Designing a minibinder for an Actinomycetes DNA-binding protein

The site on this Actinomycetes DNA-binding protein poses a mixed chemical problem. One short helix displays a glutamate, arginines, a tyrosine, a histidine and an isoleucine, so a binder must cover rings and hydrocarbon while accommodating charges of both signs.

Target sequence: MTSVEKTAVAVPIEQEVHPATDGERHAYLTTAEVAELLRTPVETIRYWRHIGKGPRSFKIGRRVLYDHRDIHDFVNEARNSEDR

Starting binder, 77 residues: GMRILDEDDDYVELFVKGKSEREMFRFIRLIQRVLRKYGASYRIFYDDNYEIYIFVKQSPEIREIVRELKRVVAENE

Backbone model:
Amino acid sequence: MTSVEKTAVAVPIEQEVHPATDGERHAYLTTAEVAELLRTPVETIRYWRHIGKGPRSFKIGRRVLYDHRDIHDFVNEARNSEDR
Amino acid sequence: GMRILDEDDDYVELFVKGKSEREMFRFIRLIQRVLRKYGASYRIFYDDNYEIYIFVKQSPEIREIVRELKRVVAENE
């Protein structure tokens, strides 16, 4: 039979903010990390970027990165749209 | 024609636009045939403007795959 596992959407509504360990701050996420966080296929996140949807992103060299605040804003916008 | 939108260590991201719905679905079928020939891991998105976005996971054969995709689409435009 189908095993039922409670799969919470792992988008934190509230995060505890802790100082990064010496000299390390994780303000930016890769596309794969965003996909894991949003529980969404990597290809969908990449597609969203090309069509102007999804969380705001930027590049350093060839690497696409996301600011966690922009991810938070994207999720909040999505949550508010569904509540209507 | 088909062009590369971006590429990194994980994916090559490609784009092509058809002139009609018929041409778009013909391109999609040709693209899938090539990708399946190589056993590629891929995902394709398309829209009502006949725009096709292709995401192909990096592999040792990626240069040949991209070359053949571009050739097949160009030959059928």

All structures and binding effects here are computed, not measured.

The starting binder lays a β-sheet against that helix. Its Tyr11, Phe45, Tyr53 and Phe55 cover the stretch from target Val42 to Ile51, while its Asp6, Asp8 and Glu13 pair with basic side chains. Each mutant is built from and compared with the reference, the best design so far.

1. How would binding shift if the binder took on Y53W? It would likely weaken. Tyr53, on the binder's fourth strand, rests against target Tyr47, His50 and Ile51. With tryptophan, the binder cannot be placed reliably. The larger ring may be hard to fit in this version of the interface.

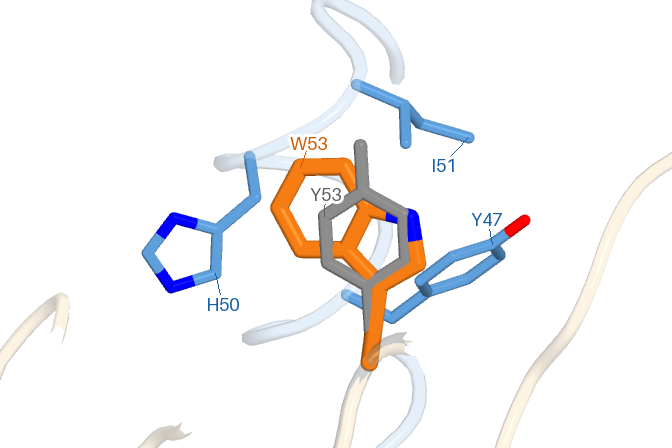
Y53W, overlaid on the earlier pose, with the old side chain gray, the new one orange, and target Tyr47, His50 and Ile51 blue. Each close-up shows one of several predicted models, with close polar atoms joined by dashes; some don't hold up in repeat predictions, and the text doesn't count them.

2. Does the F55L mutant gain or lose affinity? It is predicted to lose affinity. Binder Phe55, on the same strand, spans target Glu43, Arg46, Tyr47 and His50, and the leucine mutant has no dependable pose. Leucine is hydrophobic too, but probably lacks the reach and flat face to cover this patch.

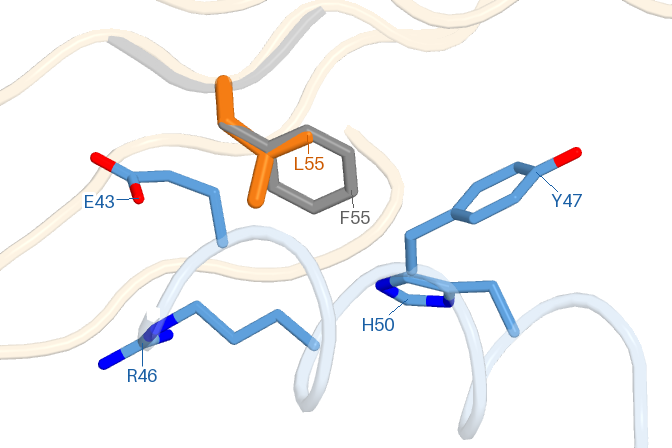
F55L, overlaid on the earlier pose, beside target Glu43, Arg46, Tyr47 and His50.

3. Should we expect G18A with D47N to leave binding intact, or change it? Expect a change for the better. Binder position 18, in a loop, makes no lasting contact with either side chain. On the third strand, Asp47 makes none either, while Asn47 just grazes target Thr7. So faint a contact explains little, and the swaps cannot be credited separately. Both enter the reference.

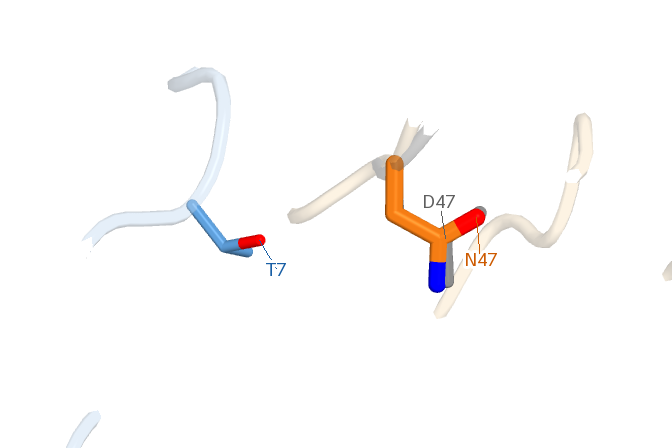
D47N near target Thr7, with the old binder overlaid on the new pose.

4. What is the likely effect of Y53W on this new reference? Likely a large loss in binding. The binder's tyrosine still lies against target Tyr47, His50 and Ile51, and tryptophan again leaves the pose uncertain. The swaps just adopted do not appear to help it fit.

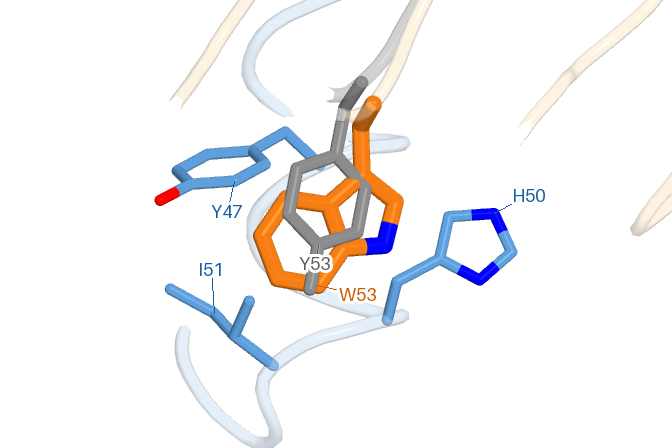
Y53W beside target Tyr47, His50 and Ile51.

5. How would binding respond to R43K? It would probably strengthen. In the reference, third-strand Arg43 hydrogen-bonds to target Ser3, forms salt bridges with Glu5 and Glu43, and lies against Pro41 and Glu43. Lysine keeps the positive charge but only the packing on Glu43, and the binder shifts. These sparser contacts do not explain the gain. Lys43 is carried forward.

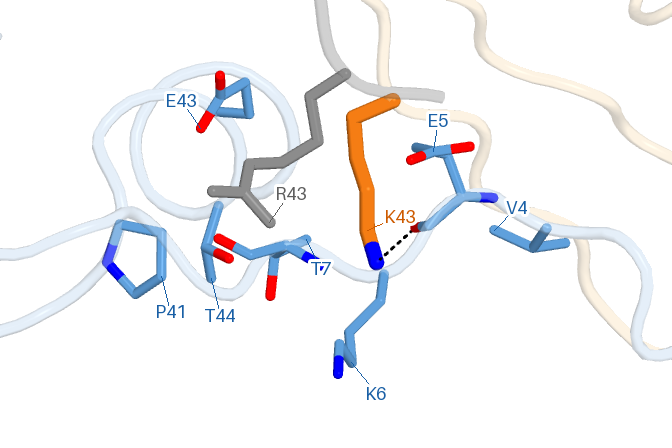
R43K among target residues including Glu5, Pro41 and Glu43.

6. With Lys43 in place, does Y53W gain or lose affinity? It is predicted to lose a great deal. Binder Tyr53 keeps its contacts with target Tyr47, His50 and Ile51 in the shifted pose, whereas the tryptophan mutant again has no trustworthy placement. This arrangement also seems to suit the smaller ring.

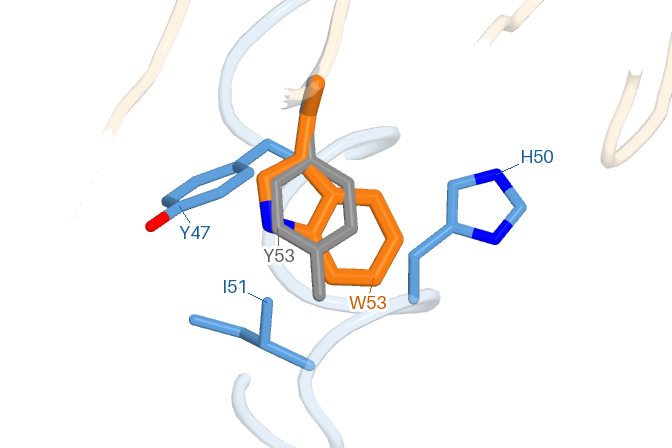
Y53W, overlaid on the earlier pose, beside target Tyr47, His50 and Ile51.

7. Should we expect E13Q with K43T to preserve binding, or change it? Expect a change much for the worse. Glu13, on the binder's second strand, forms salt bridges with target Arg46 and Arg49, and both touches and hydrogen-bonds to His50. Binder Lys43 lies against target Glu43. The mutant has no reliable pose. Each swap removes a charge that complements the nearby target surface, a plausible cause, though either could be responsible.

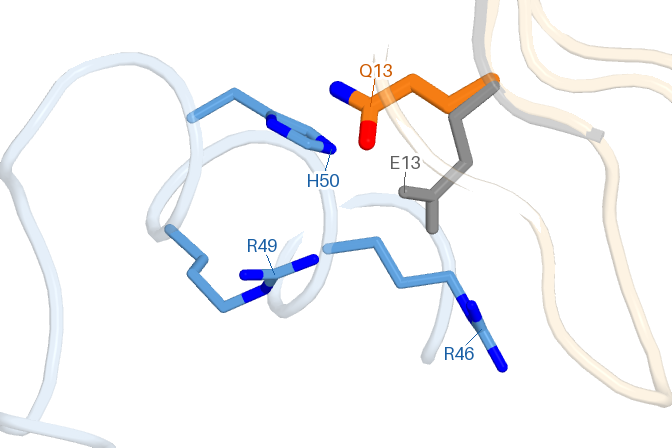
E13Q, overlaid on the earlier pose, beside target Arg46, Arg49 and His50.

8. What is the likely effect of F45M? Likely a large loss in binding. Phe45, on the binder's third strand, sits against target Glu43 and Tyr47. With methionine, no convincing pose emerges. A flexible chain is presumably a poor substitute for a broad, rigid ring here.

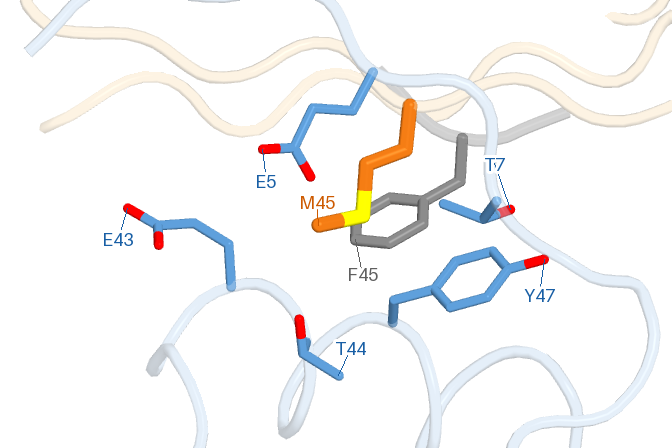
F45M among target residues including Glu43, Thr44 and Tyr47.

9. How would binding shift if the binder took on E13D? It would probably strengthen. Like glutamate, aspartate pairs with target Arg46 and keeps the hydrogen bond and packing with His50. It gives up the salt bridge to Arg49, and as the pose shifts, binder Asp6 loses its bridge to target Lys59. The shorter acid may let the sheet settle better, but the contacts alone do not account for the gain. Asp13 joins the reference.

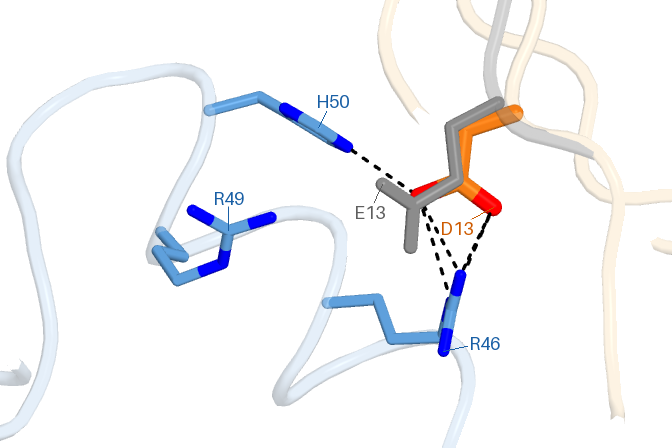
E13D beside target Arg46, Arg49 and His50.

10. Does the reversal A18G gain or lose affinity? Neither; predicted affinity is about the same. This binder loop position has no persistent target contact with either residue. That hints that D47N drove the gain in mutant 3, although the background has since changed. The reference keeps Ala18.

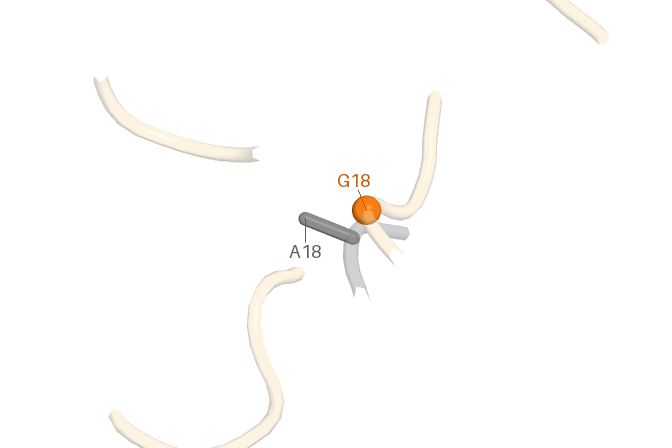
A18G, with no target residue close enough to draw.

11. Should we expect R36E with Y53W to leave binding intact, or change it? Expect it to stay essentially intact. Position 36, on the binder's first helix, does not engage the target with either charge. Trp53 now rests against target Tyr47 and Ile51, without tyrosine's contact with His50. The pose adopted with Asp13 may accommodate the larger ring, though R36E could also contribute. Neither swap is kept.

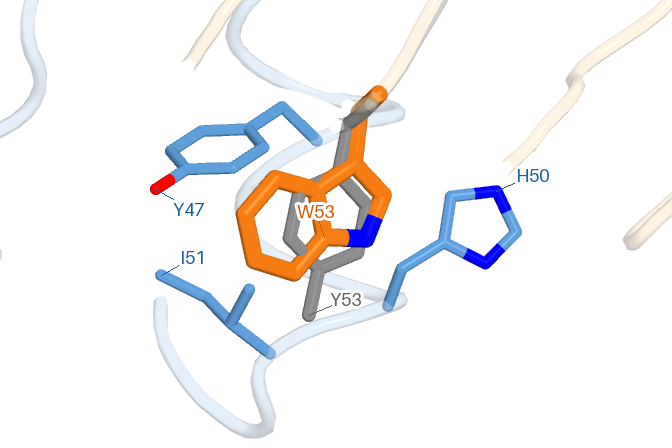
Y53W beside target Tyr47, His50 and Ile51.

12. What is the likely effect of going back with K43R? Likely no real change. Binder Lys43 now lies against target Glu5 and Glu43, with a salt bridge to Glu5. Arginine bridges to both acids, hydrogen-bonds to Ser3 and touches Pro41, while binder Tyr42 picks up target Thr2. The extra contacts bring no evident benefit, so lysine's earlier advantage seems to depend on background. Lys43 stays.

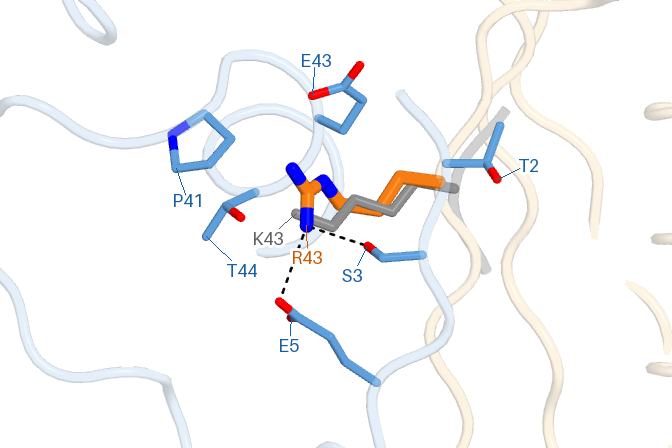
K43R among target residues including Ser3, Glu5, Pro41 and Glu43.

13. How would binding respond to M2I with Y53W? It would probably not shift. Position 2, at the binder's N-terminus, has no regular target contact before or after. Trp53 again covers target Tyr47 and Ile51 but not His50. Since tryptophan is tolerated alongside different partner swaps, the Asp13 background is the likelier explanation. The reference is unchanged.

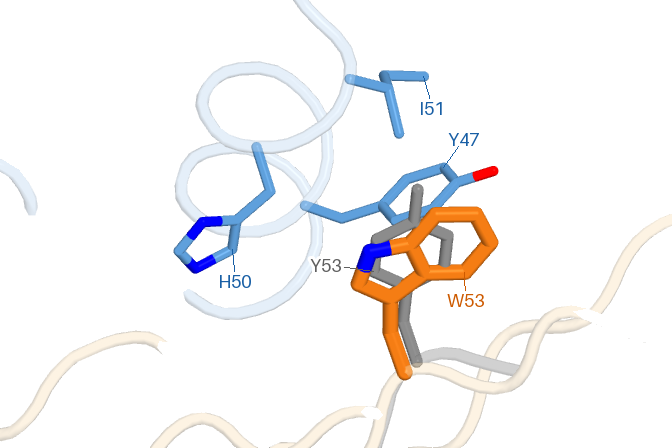
Y53W next to target Tyr47, His50 and Ile51.

14. Does the K70M mutant gain or lose affinity? Neither; computed affinity holds about level. Position 70 is on the binder's second helix, where neither lysine nor methionine keeps contact with the target, so removing the charge presumably matters little. Lys70 stays.

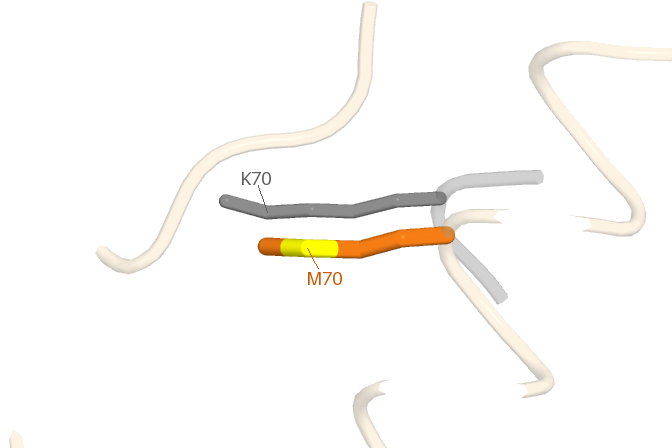
K70M, with no target residue near enough to show.

15. Should we expect D8E with F45A to preserve binding, or change it? Expect a sharp change for the worse. In a binder loop, Glu8 retains aspartate's salt bridge to target Arg46, adds one to Arg49 and touches Val64. Phe45 covers target Glu5, Glu43, Thr44 and Tyr47, but alanine reaches only Tyr47. The pose shifts: binder Asp6 regains target Lys59, while binder Tyr11 loses its hydrogen bond and packing with target Glu43. Given mutant 8, the missing ring is the likelier cause, though D8E is not tested alone.

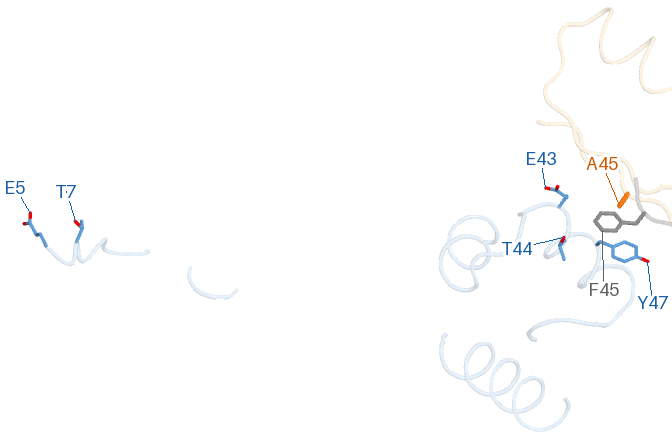
F45A among target residues including Glu5, Glu43, Thr44 and Tyr47.

16. What is the likely effect of F55M? Likely a loss in binding. At binder position 55, methionine still meets target Glu43, Arg46 and Tyr47, but loses phenylalanine's contact with His50. Together with the leucine result, this suggests that the patch needs the breadth of an aromatic ring.

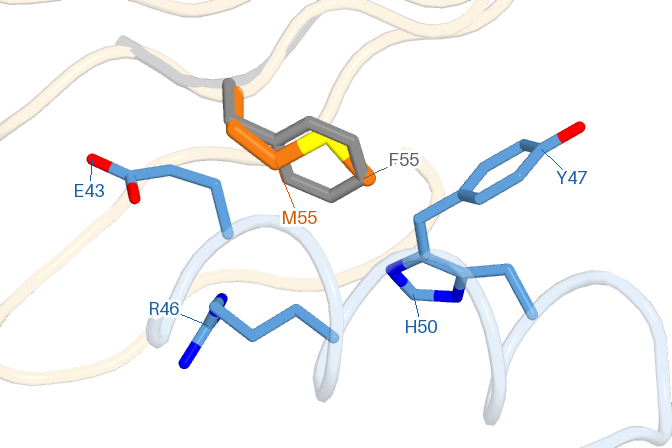
F55M beside target Glu43, Arg46, Tyr47 and His50.

17. How would binding shift if the binder took on Y42S? It would probably stay about the same. Tyr42, on the binder's third strand, leans on target Ser3, and serine in its place makes no lasting contact. This peripheral packing appears dispensable. The swap is not kept.

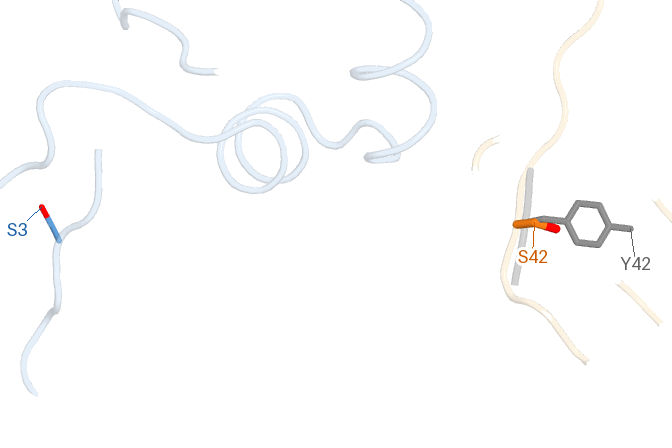
Y42S beside target Ser3.

The best design overall is mutant 9, carrying E13D, G18A, R43K and D47N. It is predicted to bind far better than the starting binder, and its interface is modelled with confidence.

Final binder: GMRILDEDDDYVDLFVKAKSEREMFRFIRLIQRVLRKYGASYKIFYNDNYEIYIFVKQSPEIREIVRELKRVVAENE

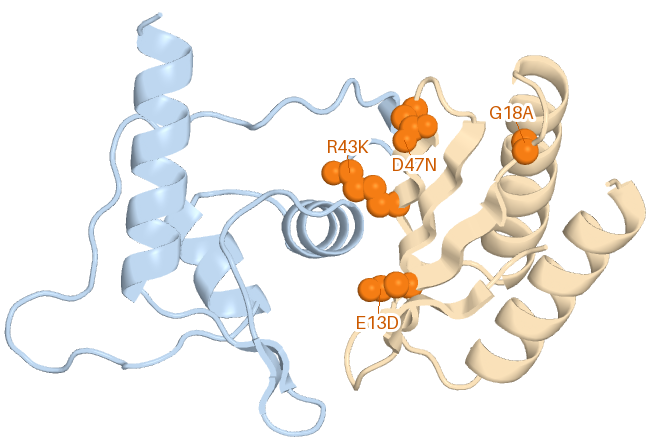
The final complex, with the target pale blue, the binder pale orange, and side chains that differ from the start as orange spheres.

Against the target's helix, the predictions favor an aromatic core. Binder positions 45 and 55 do best with phenylalanine, the first over target Glu43, Thr44 and Tyr47, the second across Glu43, Arg46, Tyr47 and His50. Avoid smaller or flexible replacements there. Tyrosine is the dependable choice at 53, since tryptophan is harmful in the earlier backgrounds and at best neutral later. Tyr11, never varied, extends this cover to target Val42.

Around that core, the predictions favor complementary charge: an acid at binder position 13, preferably aspartate, facing target Arg46 and His50, and lysine or arginine at 43, facing target Glu5 and Glu43. Avoid neutralizing both together. Binder Asp6 and Asp8 add salt bridges to target Arg49 and Arg46.

The final model also grips the target's N-terminal segment. Binder Ile44 and Tyr46 form backbone hydrogen bonds along target Ser3, Glu5 and Thr7, binder Ile28 and Gln32 cover target Val4, and binder Asp48 pairs with target Lys6, though no swap tests these positions. Binder positions 2, 18, 36, 42 and 70 appear tolerant of the swaps tried. Throughout, the predictions favor keeping the rings and charges well seated over simply adding contacts.